The target is a DUF2835 domain-containing protein from Alkalimonas.

Target sequence: MALYQFFLHLSAEECLGYYQGHYRNLIVTAKSGERIQIPAKHFHRFIQKDGIHGLFTILLDKDGKLIKLIKNS

Starting antibody Fv, numbered sequentially along each chain (H: heavy, L: light; target residues are unprefixed): VH: EVQLVESGGGLVQPGGSLRLSCAASGYTISDYAMNWVRQAPGKGLEWVGDIQPDDGKTNYNQNFKDRFTISRDKSKNTAYLQMNSLRAEDTAVYYCARSYHHPLFGQWMDYWGQGTLVTVSS VL: DIQMTQSPSSLSASVGDRVTITCRASESPSDIEPNILNWFQQKPGKAPKLLIYSASRLQSGVPSRFSGSGSGTDFTLTISSLQPEDFATYYCHQIQGTSQAFGQGTKVEIK

Every structure and binding effect here is computed, not measured.

In round 1, H:Gln107Glu + L:Thr98Asn renders the binder far more potent in prediction and gives a new incumbent. H:Gln107, in CDR-H3, only grazes the target's Thr29 and Arg35, whereas glutamate forms a salt bridge with Arg35. In CDR-L3, asparagine keeps threonine's contact with Gly33 but drops Glu34. The charge pair is the likelier source of the gain, though neither substitution is tested alone.

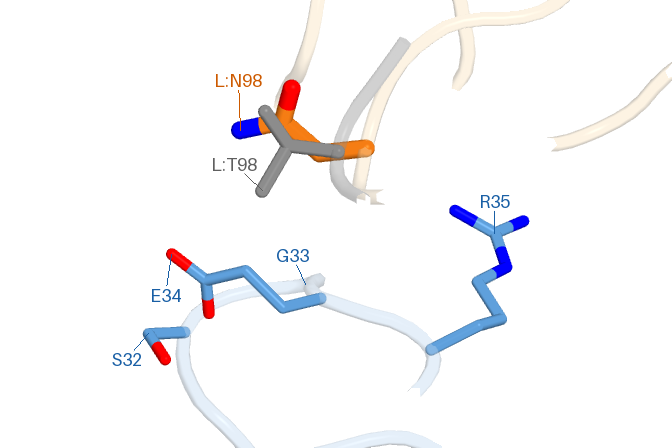
L:Thr98Asn beside Gly33 and Glu34, with the old side chain gray, the new one orange and target residues blue. In every panel, a dashed line is a polar contact in that particular model; some don't hold up in repeat predictions, and the text doesn't count them.

Looking at H:Gln52Glu + H:Glu107Arg + L:Asn98Thr in round 2, the predicted binding verdict is strongly unfavorable. No reliable pose emerges, so the new contacts are unknown. H:Gln52 makes little contact in the incumbent, but H:Glu107 pairs with Arg35, and putting a second positive charge there plausibly turns attraction into repulsion.

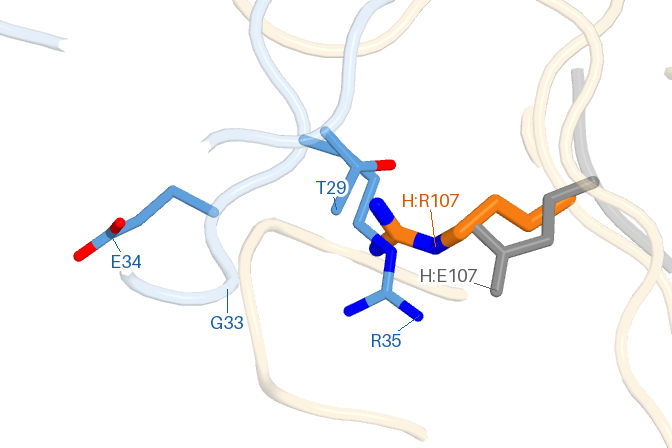
H:Glu107Arg overlaid on the earlier pose, near Thr29 and Arg35.

Round 3 tests H:Leu104Phe; the computed verdict is beneficial, and it is kept. This CDR-H3 leucine lies against Leu10, Glu14, Tyr23 and Leu26, and phenylalanine retains all but Leu10. An aromatic ring may suit this largely hydrophobic patch, but contacts elsewhere both come and go, so they don't clearly explain the gain.

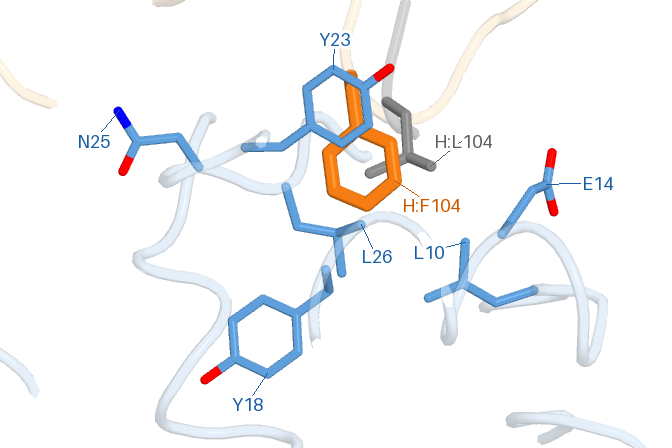
H:Leu104Phe among Leu10, Glu14, Tyr23 and Leu26.

For round 4, consider L:Pro34Asp + L:Asn98Ile. Relative to the incumbent, predicted affinity is sharply lowered. The CDR-L1 proline rests on the strand residues Ile27, Arg35, Ile36 and Gln37, while aspartate only brushes Gln37. L:Ile98 adds contact with Glu34, so the lost proline packing looks the more probable cause.

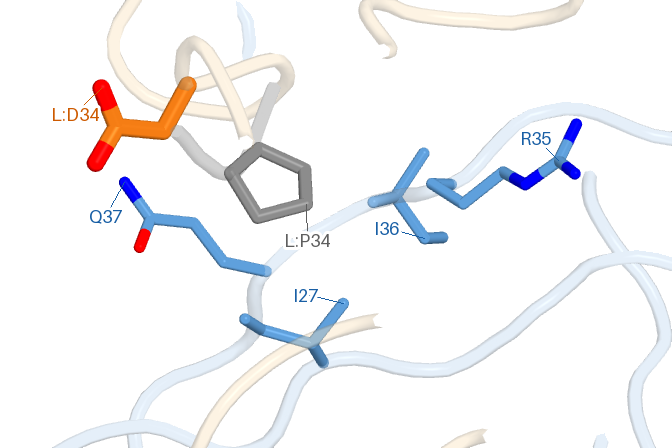
L:Pro34Asp with Ile27, Arg35, Ile36 and Gln37.

In round 5, H:Pro103Glu + L:Ile95Val + L:Gly97Ser makes the modelled binder much less potent. Glutamate preserves the CDR-H3 proline's backbone hydrogen bond to Ile27 but brings a negative charge close to Glu14. In CDR-L3, valine still touches Arg35 and serine adds hydrogen bonds to it. That leaves repulsion from Glu14 as the leading suspect.

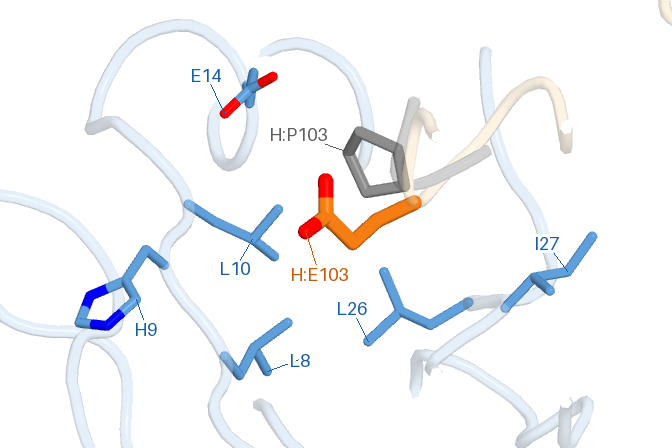
H:Pro103Glu near Leu10, Glu14 and Ile27.

For L:Pro34Tyr in round 6, the computed binding verdict is very unfavorable. Tyrosine keeps Ile27 and Gln37 but trades packing against Arg35 and Ile36 for a backbone hydrogen bond with Arg35, while L:Gly97 loses its own backbone pairing with that residue. New heavy-chain contacts, including a salt bridge from H:Asp55 to Lys31, don't compensate. Proline may hold the light-chain loops in register with this strand.

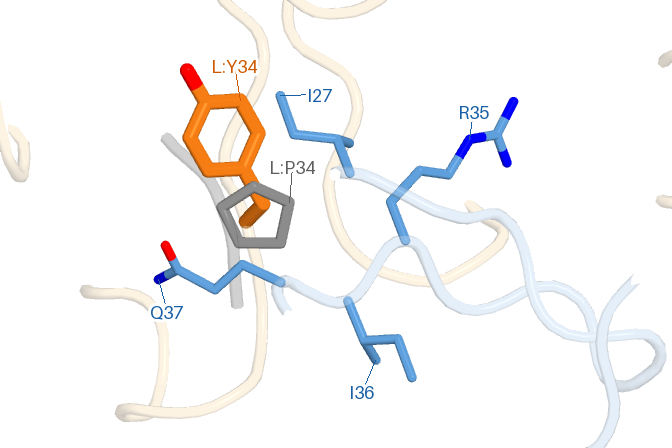
L:Pro34Tyr alongside Ile27, Arg35 and Gln37.

Round 7 tries H:His101Leu + H:Glu107Trp; the prediction is highly detrimental. The variant cannot be placed on the target with confidence. In the incumbent, H:His101 hydrogen-bonds to the Ile27 backbone and H:Glu107 pairs with Arg35. Leucine's side chain cannot hydrogen-bond and tryptophan has no charge, so two polar anchors are probably lost together.

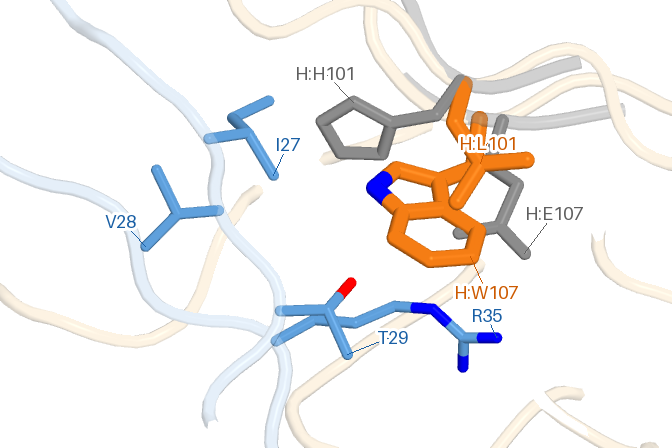
H:His101Leu + H:Glu107Trp with Ile27, Val28, Thr29 and Arg35.

Take H:His101Asn + H:Phe104Val + H:Phe105Val in round 8. Expected affinity is raised, and all three carry forward. Asparagine hydrogen-bonds to Thr29 in place of histidine's contacts with Ile27 and Val28. H:Val104 keeps only Tyr23, and H:Val105 gives up its predecessor's contact with that residue. Nearby, H:His102 gains a hydrogen bond to Glu14 and H:Pro103 shifts from Leu10 to Leu8 and Leu26, although H:Asp50 loses a salt bridge to Arg35. Smaller side chains may let CDR-H3 settle better, but no single substitution can take the credit.

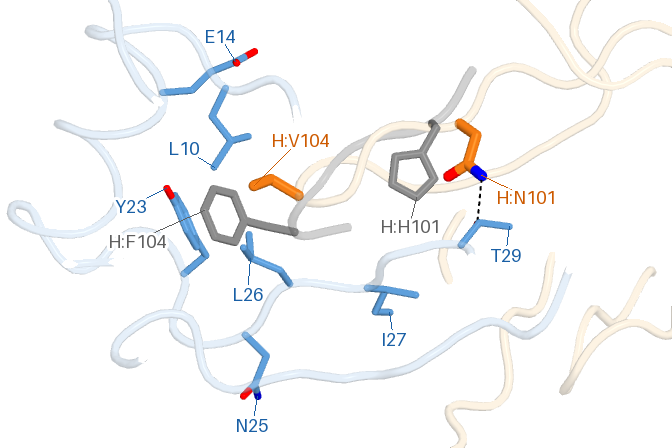
H:His101Asn + H:Phe104Val near Tyr23, Leu26, Ile27 and Thr29.

In round 9, H:Lys57Glu + L:Ile32Thr + L:Pro34Ile leaves the binder far less potent in prediction. In CDR-H2, glutamate hardly reaches Lys31, which lysine rests against, despite the complementary charge. L:Thr32 preserves the contacts with Gln37 and Gly64. L:Ile34 retains only Ile27 of proline's partners, suggesting that hydrophobicity alone isn't enough there.

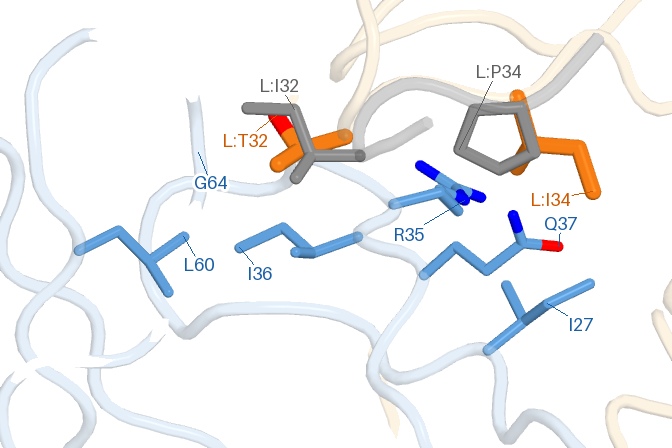
L:Ile32Thr + L:Pro34Ile with Ile27, Gln37 and Gly64.

Looking at H:Asp50Trp + H:Lys57Leu in round 10, the predicted binding verdict is neutral, and the incumbent stays. Tryptophan lies against Thr29 and Arg35, where aspartate only skims Arg35, and leucine touches Lys31 much as lysine does. H:Asp54 loses contact with Phe7. The extra packing from CDR-H2 brings no evident net benefit.

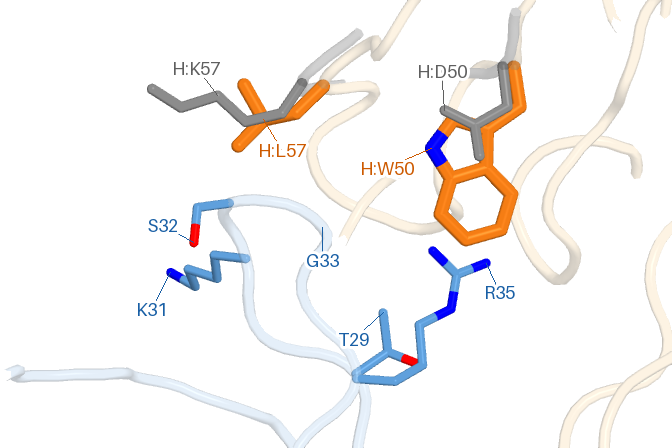
H:Asp50Trp + H:Lys57Leu beside Thr29, Lys31 and Arg35.

Round 11 tests H:Lys57Tyr + H:Pro103Gly; the computed verdict is severely detrimental. There is no dependable pose to inspect. Glycine removes the ring that sits on Leu8 and Leu26, and may loosen the backbone that pairs with Ile27. A bulky tyrosine beside Lys31 could also contribute.

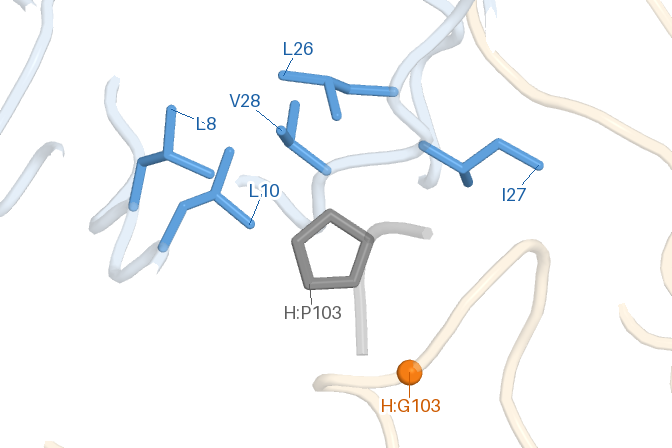
H:Pro103Gly overlaid on the earlier pose, near Leu8, Leu26 and Ile27.

For round 12, consider L:Pro34Tyr + L:Ile36Thr. Modelled affinity falls far below the incumbent's, with no convincing bound arrangement. The tyrosine was already costly alone, and threonine puts a smaller, more polar group where L:Ile36 leans on Arg35. It offers no rescue, though its own effect is unknown.

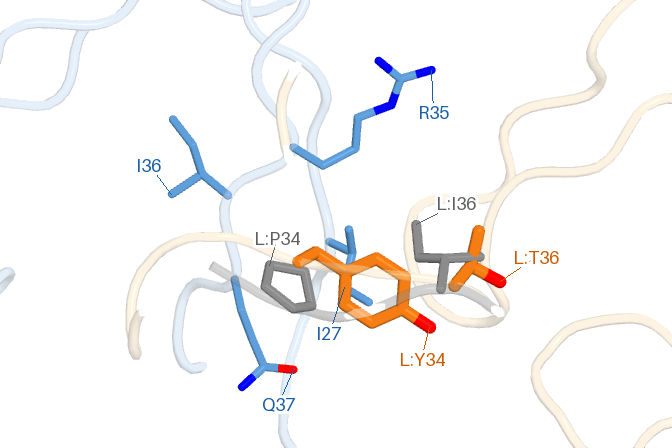
L:Pro34Tyr + L:Ile36Thr superimposed on the earlier pose, with Ile27, Arg35 and Gln37.

In round 13, H:Glu107Tyr + L:Asp31Lys + L:Asn98Thr renders the binder much less potent, as computed. Tyrosine touches Arg35 but cannot form the salt bridge. L:Lys31 loses aspartate's backbone hydrogen bond to Gln37 and merely grazes Asp63 and Gly64. These polar losses presumably outweigh the contact that L:Thr98 regains with Glu34.

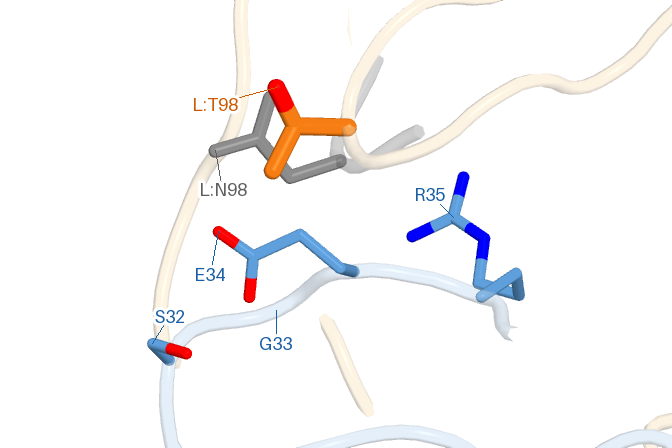
L:Asn98Thr next to Ser32, Gly33 and Glu34.

For H:Val104Lys in round 14, the predicted binding verdict is strongly unfavorable. Valine rests against Tyr23, while the lysine variant finds no trustworthy pose. A likely reason is the cost of stripping water from a charged group in a mostly hydrophobic patch, even with Glu14 nearby.

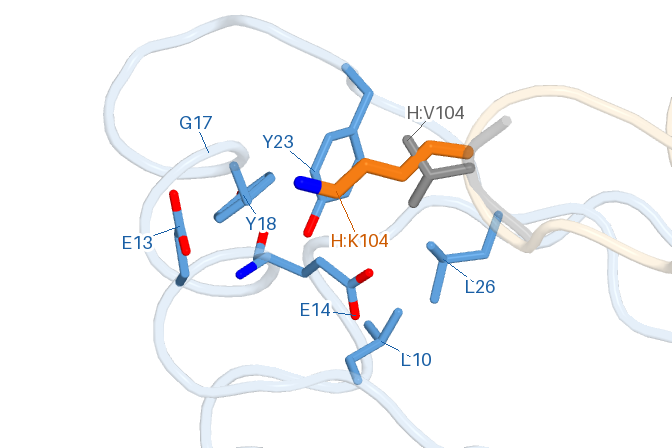
H:Val104Lys overlaid on the earlier pose, among Leu10, Glu14, Tyr23 and Leu26.

Round 15 tries L:Pro34Asp alone; the prediction is highly detrimental. Proline's fit against Ile27 and the Arg35 strand gives way to an uncertain placement of the whole binder. Aspartate therefore does damage without its round 4 partner, perhaps by replacing a rigid, nonpolar ring with a more flexible, charged residue.

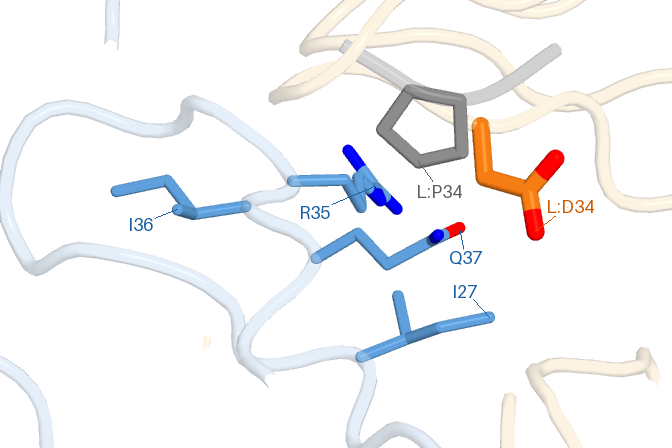
L:Pro34Asp beside Ile27, Arg35, Ile36 and Gln37.

Take H:Asp54Ser + H:Val104Ile in round 16. Predicted affinity is raised, and both join the incumbent. Serine only skims Phe7, which aspartate lies against. Isoleucine extends beyond valine's Tyr23 contact to Leu10, Glu14 and Leu26. Fuller coverage of that patch is the natural reading, although the two substitutions aren't separated.

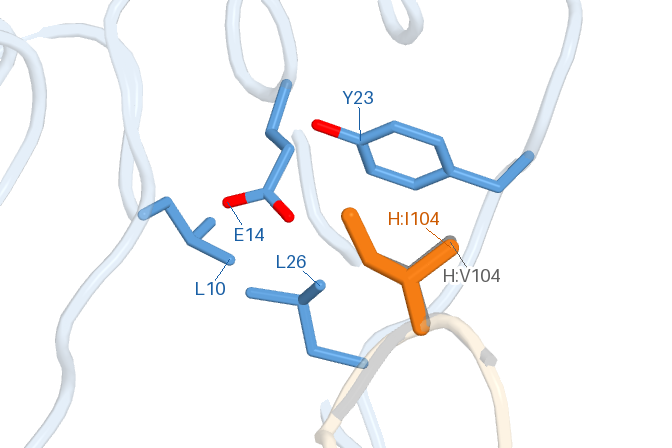
H:Val104Ile with Leu10, Glu14, Tyr23 and Leu26.

In round 17, H:Ser54Thr + H:Pro103Trp + L:Ile32Gln makes the modelled binder far less potent, and its pose is unresolved. H:Ser54 makes little contact, while L:Ile32 pairs with the Gln37 backbone and touches Gly64. Tryptophan may be too large for proline's place on Leu8 and Leu26, but the blame can't be assigned.

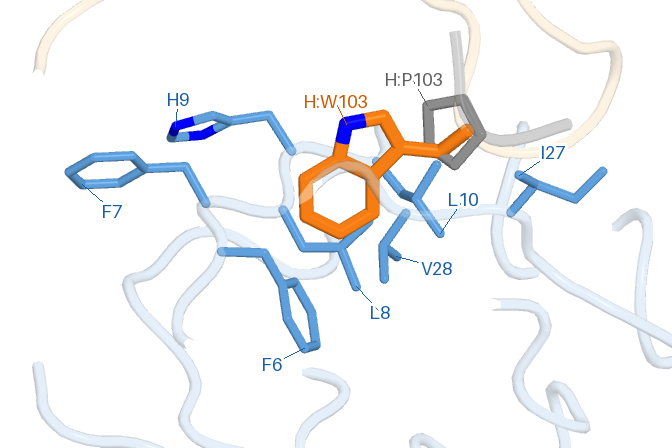
H:Pro103Trp superimposed on the earlier pose, near Phe7, Leu8, Leu10 and Ile27.

The best design is the round 16 incumbent, predicted to bind far better than the start and with a confidently modelled interface. Its net substitutions are H:Asp54Ser + H:His101Asn + H:Leu104Ile + H:Phe105Val + H:Gln107Glu + L:Thr98Asn.

Final sequence: VH: EVQLVESGGGLVQPGGSLRLSCAASGYTISDYAMNWVRQAPGKGLEWVGDIQPSDGKTNYNQNFKDRFTISRDKSKNTAYLQMNSLRAEDTAVYYCARSYNHPIVGEWMDYWGQGTLVTVSS VL: DIQMTQSPSSLSASVGDRVTITCRASESPSDIEPNILNWFQQKPGKAPKLLIYSASRLQSGVPSRFSGSGSGTDFTLTISSLQPEDFATYYCHQIQGNSQAFGQGTKVEIK

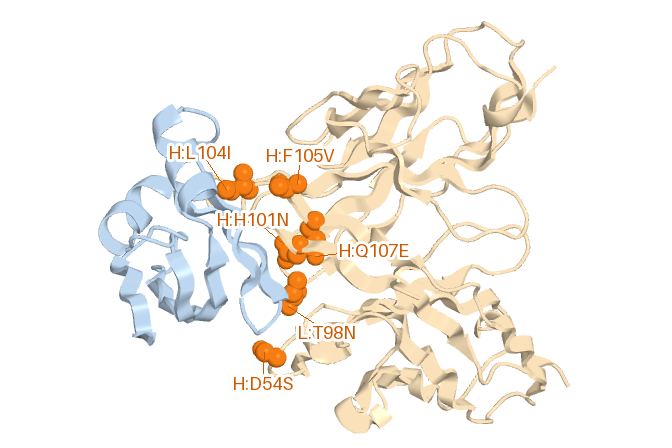
The final complex, with the target pale blue, the binder pale orange and side chains that differ from the start as orange spheres.

The predictions favor a binder that pairs with the target's strand backbone, through H:Pro103 at Ile27, L:Gly97 at Arg35 and L:Ile32 at Gln37. Around Arg35 they favor an acidic partner, H:Glu107, with nonpolar support from L:Ile36 and L:Ile95. The patch of Leu10, Tyr23 and Leu26 suits a hydrophobic residue at H:104, where phenylalanine beats leucine directly and the best design uses isoleucine. Polar links complete the modelled interface, including H:Asn101 to Thr29, H:His102 to Glu14 and H:Asp55 to Lys31.

The predictions argue against lysine at H:104 and against replacing L:Pro34, where aspartate and tyrosine are each very costly alone. They also favor keeping H:Pro103 and H:Glu107, since every variant replacing either fares much worse, though always alongside other substitutions. CDR-H2 looks more forgiving, but the added bulk tried at H:50 comes with no predicted gain.